The starting design is an antibody Fv that sits on a mostly helical face of ribonuclease VapC from Actinomycetota, held mainly by its three heavy-chain CDRs. All structures and binding effects here come from computation, not measurement.

Target: MSVSVCVDSCVAFKWFAPADEPGLEEALALLRAHRDGEIALVAPSLLRAEVTNSLRYSGCGLDALQGAVQDLTRFHIEFVEPDDGILSHAAALALEHGISVYDAIFLAVAIQRKCALVSADRKAFGRITPSVCEIKLL

Starting design: VH: EVQLVESGGGLVQPGGSLRLSCAASGFRIRIRAIHWVRQAPGKGLEWVASIDGLDGGTSYADSVKGRFTISADTSKNTAYLQMNSLRAEDTAVYYCARDHSKDEDRYLDYWGQGTLVTVSS VL: DIQMTQSPSSLSASVGDRVTITCRASQSIGNLLAWYQQKPGKAPKLLIYSASTLQSGVPSRFSGSRSGTDFTLTISSLQPEDFATYYCQQSYSYSGEILTFGQGTKVEIK

Predicted starting complex, target first:
């Protein structure tokens, strides 16, 4: 059985980013490991909208945006819909740690799935202790 | 917006070498596979080689193994086909094409316009 | 290697005809088959993937089906722009010849 790893939107954005993107090789290694079955990538379904929006503001045209949407489906990431339980937990985490509810949803999914959260967002996740969730910062 | 543009075709003598380029735009080749498919004049389509942009894995048709090398420069979003020890039967239009996925249903959803390679004395 | 045998090699038809092209795989490949259209001097264009799924932008008069190792491309009412050569392609193989095309079927004006 492969080990689950939760990724946030900033990590997934790197898959589509320019060649000079910081942390690109680490992000690609996660995707390779997932495709090879060594790990199982999970994320809140919110990730799809956030990556698409980030690409829009990076200057991508319509074909590129729609292509990225299709690629996120094609990668076979397990997308988790936030139910009342996840969202209630995310609200508590957001207040406790001073992060947005959007960021806290990623943390709540990682905790529910008992897996690490991989992120490049030190502002959101840099102060989260391992007793809450294992965080791997790129 | 998705485009593939081949270049580098031309006339070459048997035993010679040529390098084809496939410049991609509208997507990143590092998360896709790129194939070369050729078509000899008046003949059908023949798959030549593929490269997986994510892990660099390559595959070759038996007819070109040991003579052709496919590669990619992901920073330039460009794939290449190095063709050595060329033979008359390598004369063809060479297309590059993007596939859906290496590990799933592999269909070629976007194709370039092709570049002609003529191997003649 | 998986061999793809198309039939017929060529056919003549009139505008409005129903045209059927068959592709036979040398072994079971499930639904892992694509169909392409190619007009003279142009690159091939994807029509159908996964045996029966129509690519975006392809007219609904095109359809694909499978019976065992036999695959069929059907054009329900041939149009002037459909005179072209059609190729099938297997996507089942993971080693060796990982993509194999049929030899093509030329559809001509009667």
């Amino acid at each position: 059985m492969s080990v689950s790893v939760c990724v946030d939107s900033c990590v997934a954005f790197k898959w589509f980013a320019p060649a000079d993107e910081p942390g690109l090789e680490e992000a690609l290694a996660l995707l390779r490991a997932h495709r090879d079955g060594e790990i199982a990538l999970v994320a809140p379904s919110l990730l799809r909208a956030e990556v698409t929006n980030s690409l829009r503001y990076s200057g991508c045209g319509l074909d590129a945006l729609q292509g990225a949407v299709q690629d996120l489906t094609r990668f076979h990431i397990e997308f988790v819909e936030p139910d009342d339980g996840i969202l209630s937990h995310a609200a508590a985490l957001a207040l406790e740690h001073g992060i947005s509810v959007y960021d806290a949803i990623f943390l709540a999914v990682a905790i529910q799935r008992k897996c690490a959260l991989v992120s490049a967002d030190r502002k959101a996740f840099g102060r989260i202790t391992p007793s809450v969730c294992e965080i791997k910062l790129l | 917006e998705v485009q593939l543009v081949e270049s580098g075709g031309g006339l070459v003598q048997p035993g010679g070498s040529l390098r084809l380029s496939c410049a991609a735009s509208g997507f990143r080749i590092r998360i896709r596979a790129i194939h070369w498919v050729r078509q000899a004049p008046g003949k059908g389509l023949e798959w030549v080689a593929s490269i997986d942009g994510l892990d660099g894995g390559t595959s070759y048709a038996d007819s070109v193994k040991g003579r052709f090398t496919i590669s990619a420069d992901t920073s330039k979003n460009t794939a290449y086909l190095q063709m050595n020890s060329l033979r008359a039967e390598d004369t063809a239009v060479y297309y590059c094409a993007r596939d859906h996925s290496k590990d799933e249903d592999r269909y070629l959803d976007y194709w370039g316009q092709g570049t002609l390679v003529t191997v003649s004395s | 290697d998986i061999q793809m045998t198309q039939s017929p090699s060529s056919l003549s038809a009139s505008v409005g005809d129903r045209v059927t092209i068959t592709c036979r795989a040398s072994q079971s490949i499930g639904n892992l088959l694509a169909w392409y259209q190619q007009k003279p001097g142009k690159a091939p264009k994807l029509l159908i993937y996964s045996a029966s799924t129509l690519q975006s932008g392809v007219p609904s008069r095109f359809s694909g089906s499978r019976s065992g190792t036999d695959f069929t491309l059907t054009i329900s009412s041939l149009q002037p722009e459909d005179f072209a050569t059609y190729y099938c392609q297997q996507s089942y193989s993971y080693s060796g010849e990982i993509l194999t095309f049929g030899q093509g079927t030329k559809v001509e004006i009667k």

Binder residues carry H: or L: for the heavy or light chain, and unprefixed residues belong to the target. Numbering is sequential along each chain.

The first candidate is H:E104->K in CDR-H3, where the glutamate hydrogen-bonds to H76 and rests against it. The variant behaves as a compromised binder in the prediction. Lysine finds no lasting contact, so losing the H76 interaction is the likely cost.

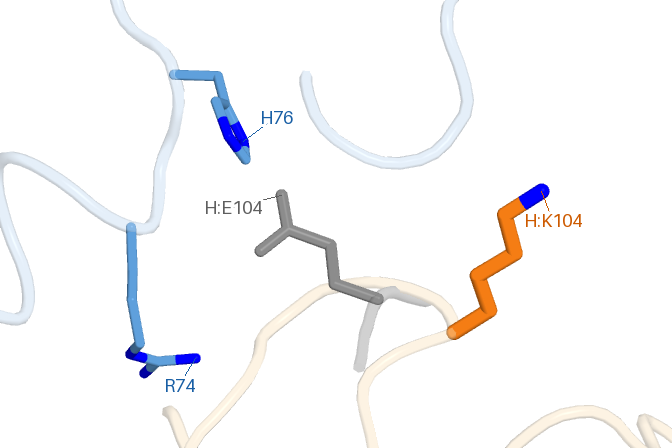
H:E104->K near R74 and H76, with the old side chain gray, the new one orange and target residues blue. Here and below, any dashes link polar atoms that lie close in one sampled model; the text goes by what most predictions agree on, which may be fewer bonds.

H:L54->Q changes a CDR-H2 leucine lying against L31, R32 and R35. If I had to sum up the prediction, it'd be much worse. No reliable pose emerges. A polar amide probably suits L31 and the arginines' hydrocarbon stems poorly.

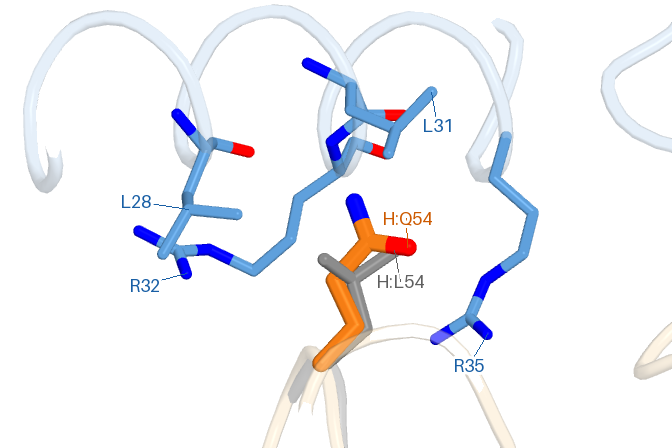
H:L54->Q, overlaid on the parent pose, near L31, R32 and R35.

H:R28->Y + H:R30->V replaces two CDR-H1 arginines. H:R28 leans on F16, while H:R30 touches L24 and L28 and hydrogen-bonds to the backbone of K14, W15 and A17. The modelled complex forms far less readily. With no dependable structure, this pair alone can't tell us which mutation is responsible.

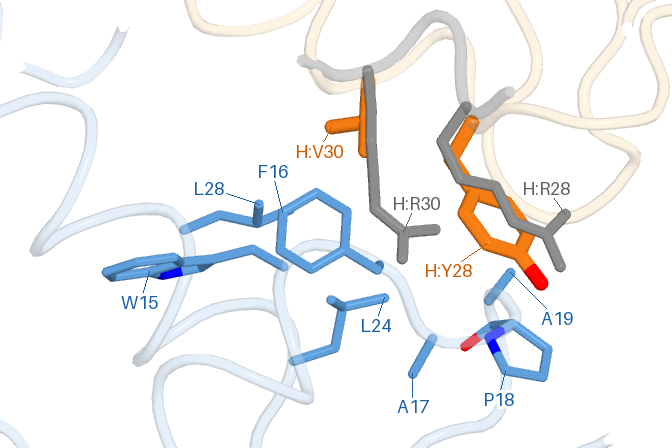
H:R28->Y + H:R30->V near W15, F16, L24 and L28.

H:R28->P + H:R32->Y alters the F16 contact and a CDR-H1 arginine that salt-bridges D71 close to the like-charged R74. Afterward, predicted affinity is about the same. Proline only grazes W15 and F16, while tyrosine hydrogen-bonds to D71 and lies against D71 and R74. Gains and losses may cancel, and the parent sequence stays.

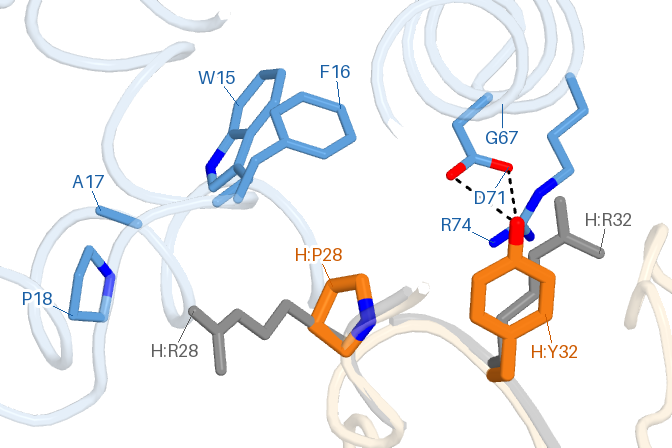
H:R28->P + H:R32->Y near W15, F16, D71 and R74.

H:R28->I + H:D103->W replaces the arginine on F16 and a CDR-H3 aspartate that just brushes R35. With both in place, the Fv is expected to bind far worse. It has no well-defined placement, so contacts can't explain the drop.

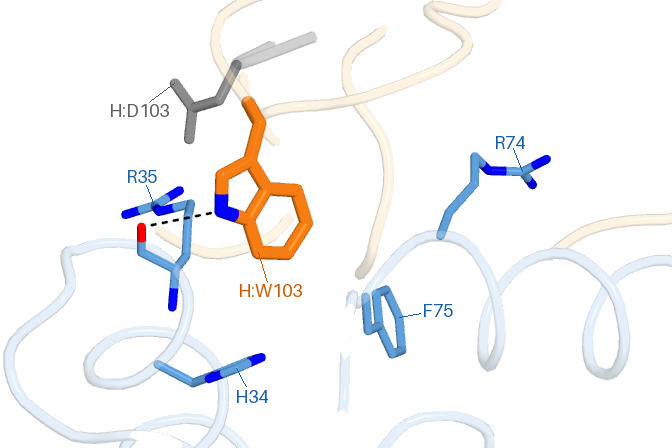
H:D103->W near H34, R35, R74 and F75.

H:R28->Y now changes the residue on F16 by itself. Predicted affinity worsens. The ring touches F16, A17 and P18, but H:H100 loses its backbone hydrogen bond to R74, perhaps through a shift in seating. The drop is smaller than with H:R30->V included, suggesting that valine adds its own cost in that pair.

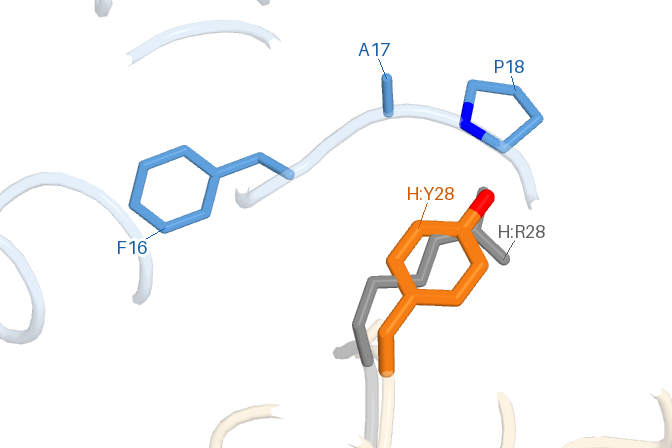
H:R28->Y near F16, A17 and P18.

H:I31->S changes a CDR-H1 isoleucine that nestles against F16 and F75 and bonds to R74 through its backbone. This variant is modelled as a badly compromised binder, without a settled pose. Serine is probably too small and polar to cover those aromatic rings.

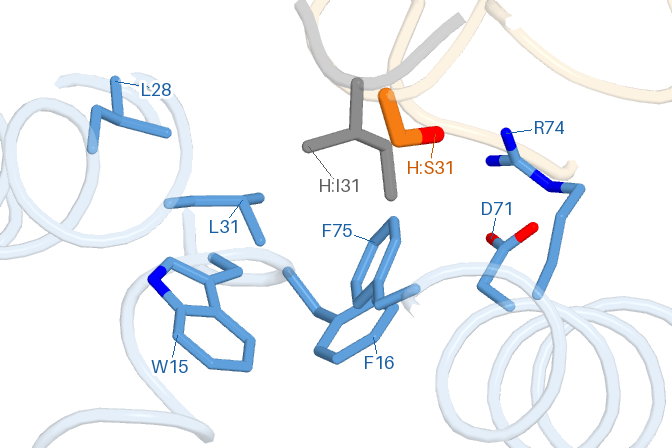
H:I31->S, overlaid on the parent pose, near F16, R74 and F75.

H:E104->W returns to the glutamate bonded to H76. In short, the prediction is far worse. No trustworthy pose results. Neither tryptophan nor lysine can accept a side-chain hydrogen bond as glutamate can, and the ring's bulk may add to the trouble.

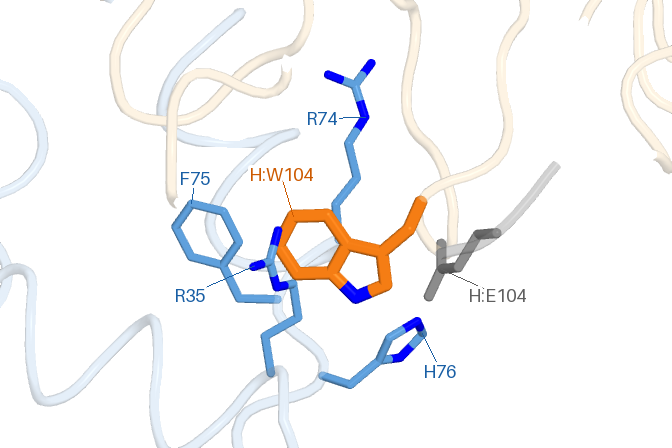
H:E104->W near R35, R74, F75 and H76.

H:R30->E + H:L54->W replaces the arginine reaching the backbone around W15 and the leucine on L31, R32 and R35. The complex is predicted to form far less readily, and its geometry is uncertain. Charge reversal or crowding against the helix could each contribute.

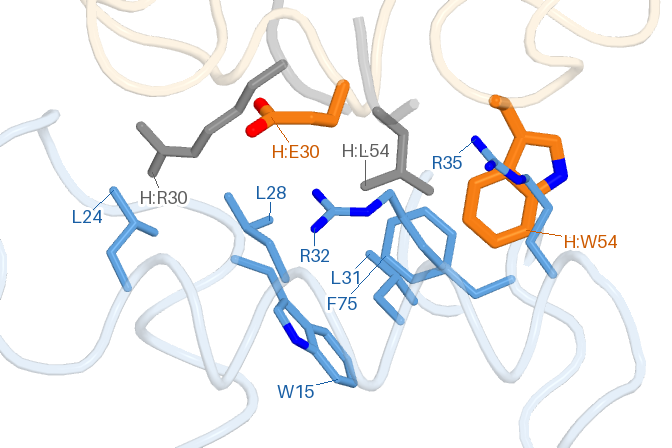
H:R30->E + H:L54->W near W15, L28, L31, R32 and R35.

H:I31->L + H:R32->N changes the residue on F16 and F75 along with the salt-bridge partner of D71. Computed affinity is about the same, so the pair isn't kept. Leucine holds both rings and adds W15, while asparagine hydrogen-bonds to R74. Other contacts come and go. Compared with serine, leucine seems to preserve the hydrophobic character that matters here.

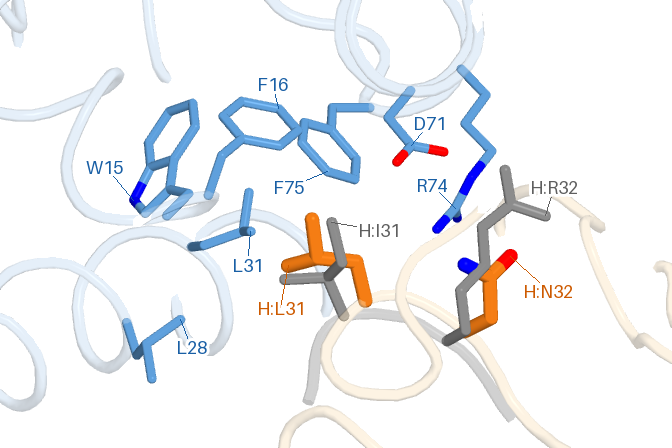
H:I31->L + H:R32->N near W15, F16, D71, R74 and F75.

H:K102->F replaces a CDR-H3 lysine that hardly reaches R35. With it in place, the Fv is expected to bind far better, and this becomes the parent sequence. The ring settles against L31, R35, R74 and F75. Elsewhere, H:R28 gains a hydrogen bond to the F16 backbone and H:D55 meets R32. Phenylalanine probably covers a hydrophobic patch whose flanking arginines make lysine unwelcome.

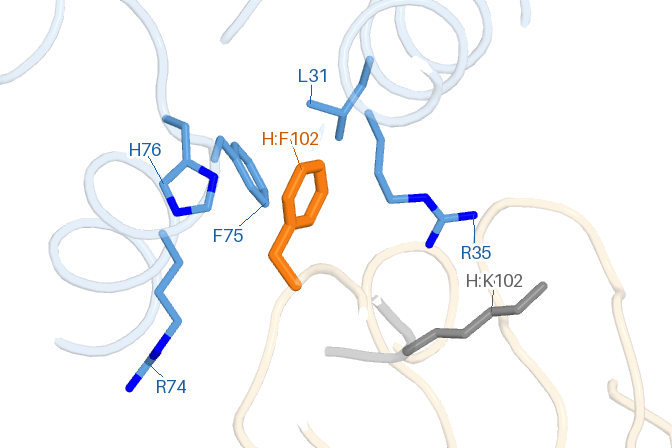
H:K102->F near L31, R35, R74 and F75, with the earlier binder overlaid on the new pose.

H:H100->F + H:S101->P changes the two preceding residues. The histidine's backbone bonds to R74, and the serine has no consistent contact. In a word, the prediction is better, and both mutations join the parent sequence. H:F100 lies against D71, R74 and F75, while H:P101 skims R35. R74 gains a salt bridge from H:D103 and a hydrogen bond from H:Y107, although H:I31 leaves F75 and H:F102 leaves R74. Added packing and a stiffer loop are both plausible causes, and the pair doesn't separate them.

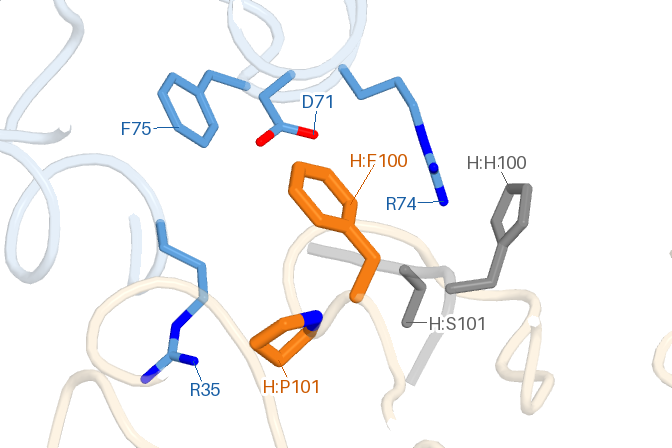
H:H100->F + H:S101->P near R35, D71, R74 and F75, with the earlier binder overlaid on the new pose.

H:R30->F + H:D103->Y replaces the arginine bonded to the K14, W15 and A17 backbone and the aspartate now paired with R74. The modelled complex forms about as readily, and the parent sequence stays. H:F30 contacts W15, L24 and L28, H:Y103 touches H76 and bonds to the F75 backbone, and the H:P101 backbone bonds to R35. These may offset the lost polar contacts.

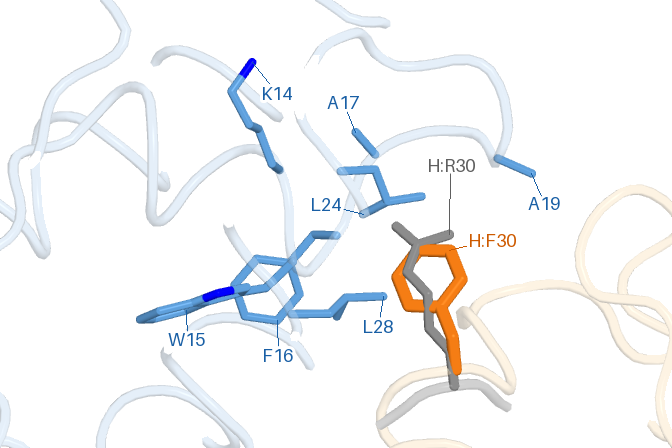
H:R30->F near W15, L24 and L28.

H:R28->I + H:R30->I revisits the two arginines. H:R28 now touches F16 and bonds to the A17 backbone, while H:R30 retains its original contacts. After the swap, predicted affinity is lower. H:I28 only brushes F16 and A17, and H:I30 keeps just L28. A looser CDR-H1 is the likely reason, though neither mutation is isolated.

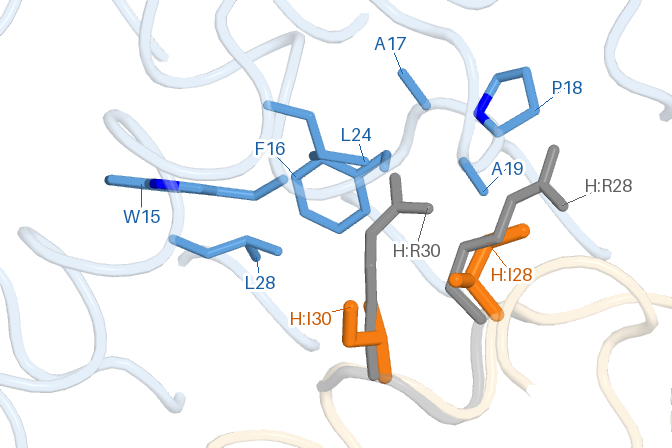
H:R28->I + H:R30->I near F16, A17 and L28.

H:R30->F + H:Y107->D changes the arginine reaching toward W15 and the CDR-H3 tyrosine bonded to R74. The Fv is expected to bind about the same, and neither mutation is kept. Phenylalanine again meets W15, L24 and L28, while aspartate makes no stable contact. The tyrosine's bond appears either dispensable or compensated.

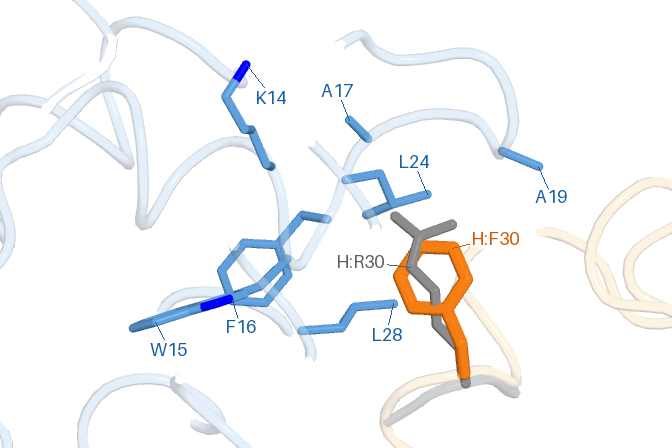
H:R30->F near K14, W15, A17, L24 and L28.

H:R30->E + H:L54->Y reverses that same arginine's charge and enlarges the leucine on L31, R32 and R35. Computed affinity worsens. Tyrosine preserves the leucine's contacts, but glutamate retains only L28. Despite some gains elsewhere, H:R28 loses its bond to A17 and H:D55 comes off R32. An acid facing backbone carbonyls could be to blame, as could the larger ring.

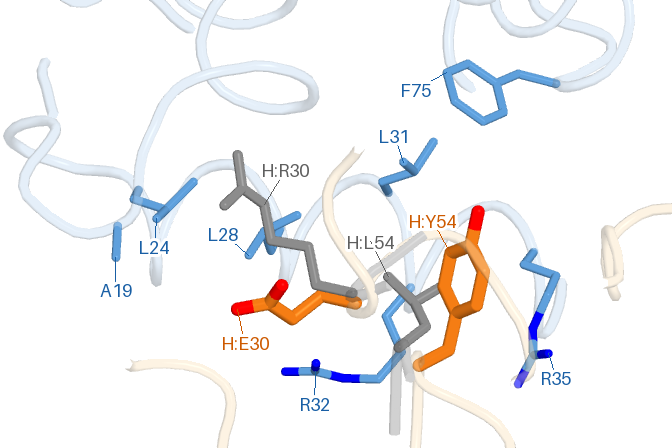
H:R30->E + H:L54->Y near L24, L28, L31, R32 and R35.

H:R30->G removes the side chain that touches L24 and L28 and bonds to K14, W15 and A17. The variant is modelled as roughly equivalent to the parent sequence, which stays. Glycine scarcely reaches L28, but framework residue H:V2 engages D63 and H:R28 picks up W15. These contacts may compensate, so the arginine looks less essential in this background than its hydrogen bonds suggest.

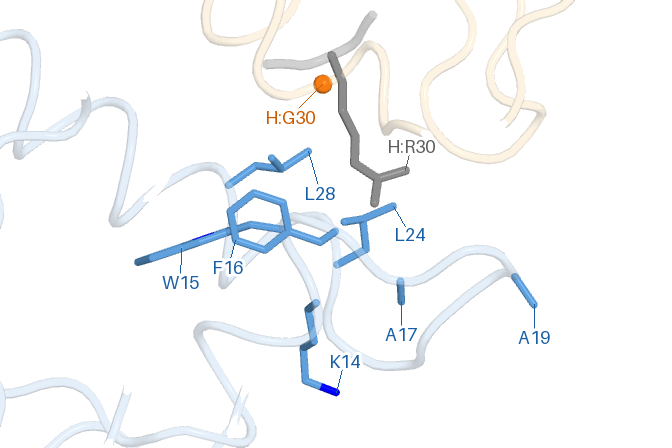
H:R30->G near K14, W15, A17, L24 and L28.

The best design overall carries H:H100->F + H:S101->P + H:K102->F. It has a confidently modelled interface and is predicted to bind far better than the start.

Final design: VH: EVQLVESGGGLVQPGGSLRLSCAASGFRIRIRAIHWVRQAPGKGLEWVASIDGLDGGTSYADSVKGRFTISADTSKNTAYLQMNSLRAEDTAVYYCARDFPFDEDRYLDYWGQGTLVTVSS VL: DIQMTQSPSSLSASVGDRVTITCRASQSIGNLLAWYQQKPGKAPKLLIYSASTLQSGVPSRFSGSRSGTDFTLTISSLQPEDFATYYCQQSYSYSGEILTFGQGTKVEIK

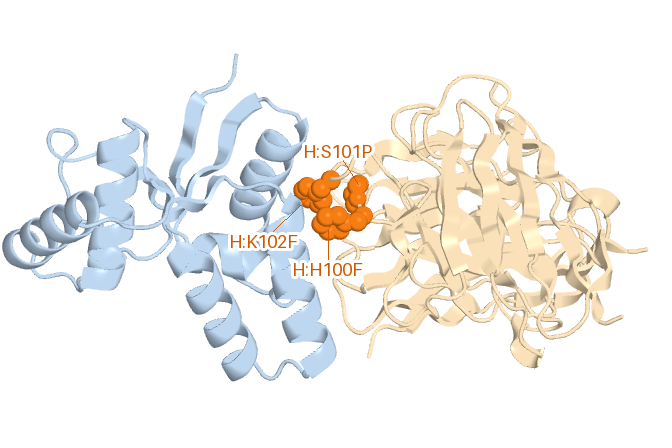
The final complex, with the target pale blue, the binder pale orange and the side chains changed by H:H100->F + H:S101->P + H:K102->F as orange spheres.

Against this target, the predictions favor hydrophobic cover over L31, F75 and the neighboring arginine stems. H:F102 is the clearest case, with H:F100 and H:P101 helping as a pair. They also favor medium-sized aliphatic residues at H:L54 and H:I31, where leucine appears to be an acceptable substitute. Around that core, H:D52 and H:D55 pair with R35, H:D103 with R74, and H:R32 with D71, though the latter two binder residues can be exchanged in the combinations tried.

The predictions support keeping H:R28 and H:E104, while H:R30 tolerates glycine or, in paired changes, phenylalanine once CDR-H3 has its two new rings. They disfavor glutamine at H:L54, serine at H:I31, lysine on the arginine-flanked patch, isoleucine at both H:R28 and H:R30, and an acid at H:R30 combined with a large aromatic at H:L54.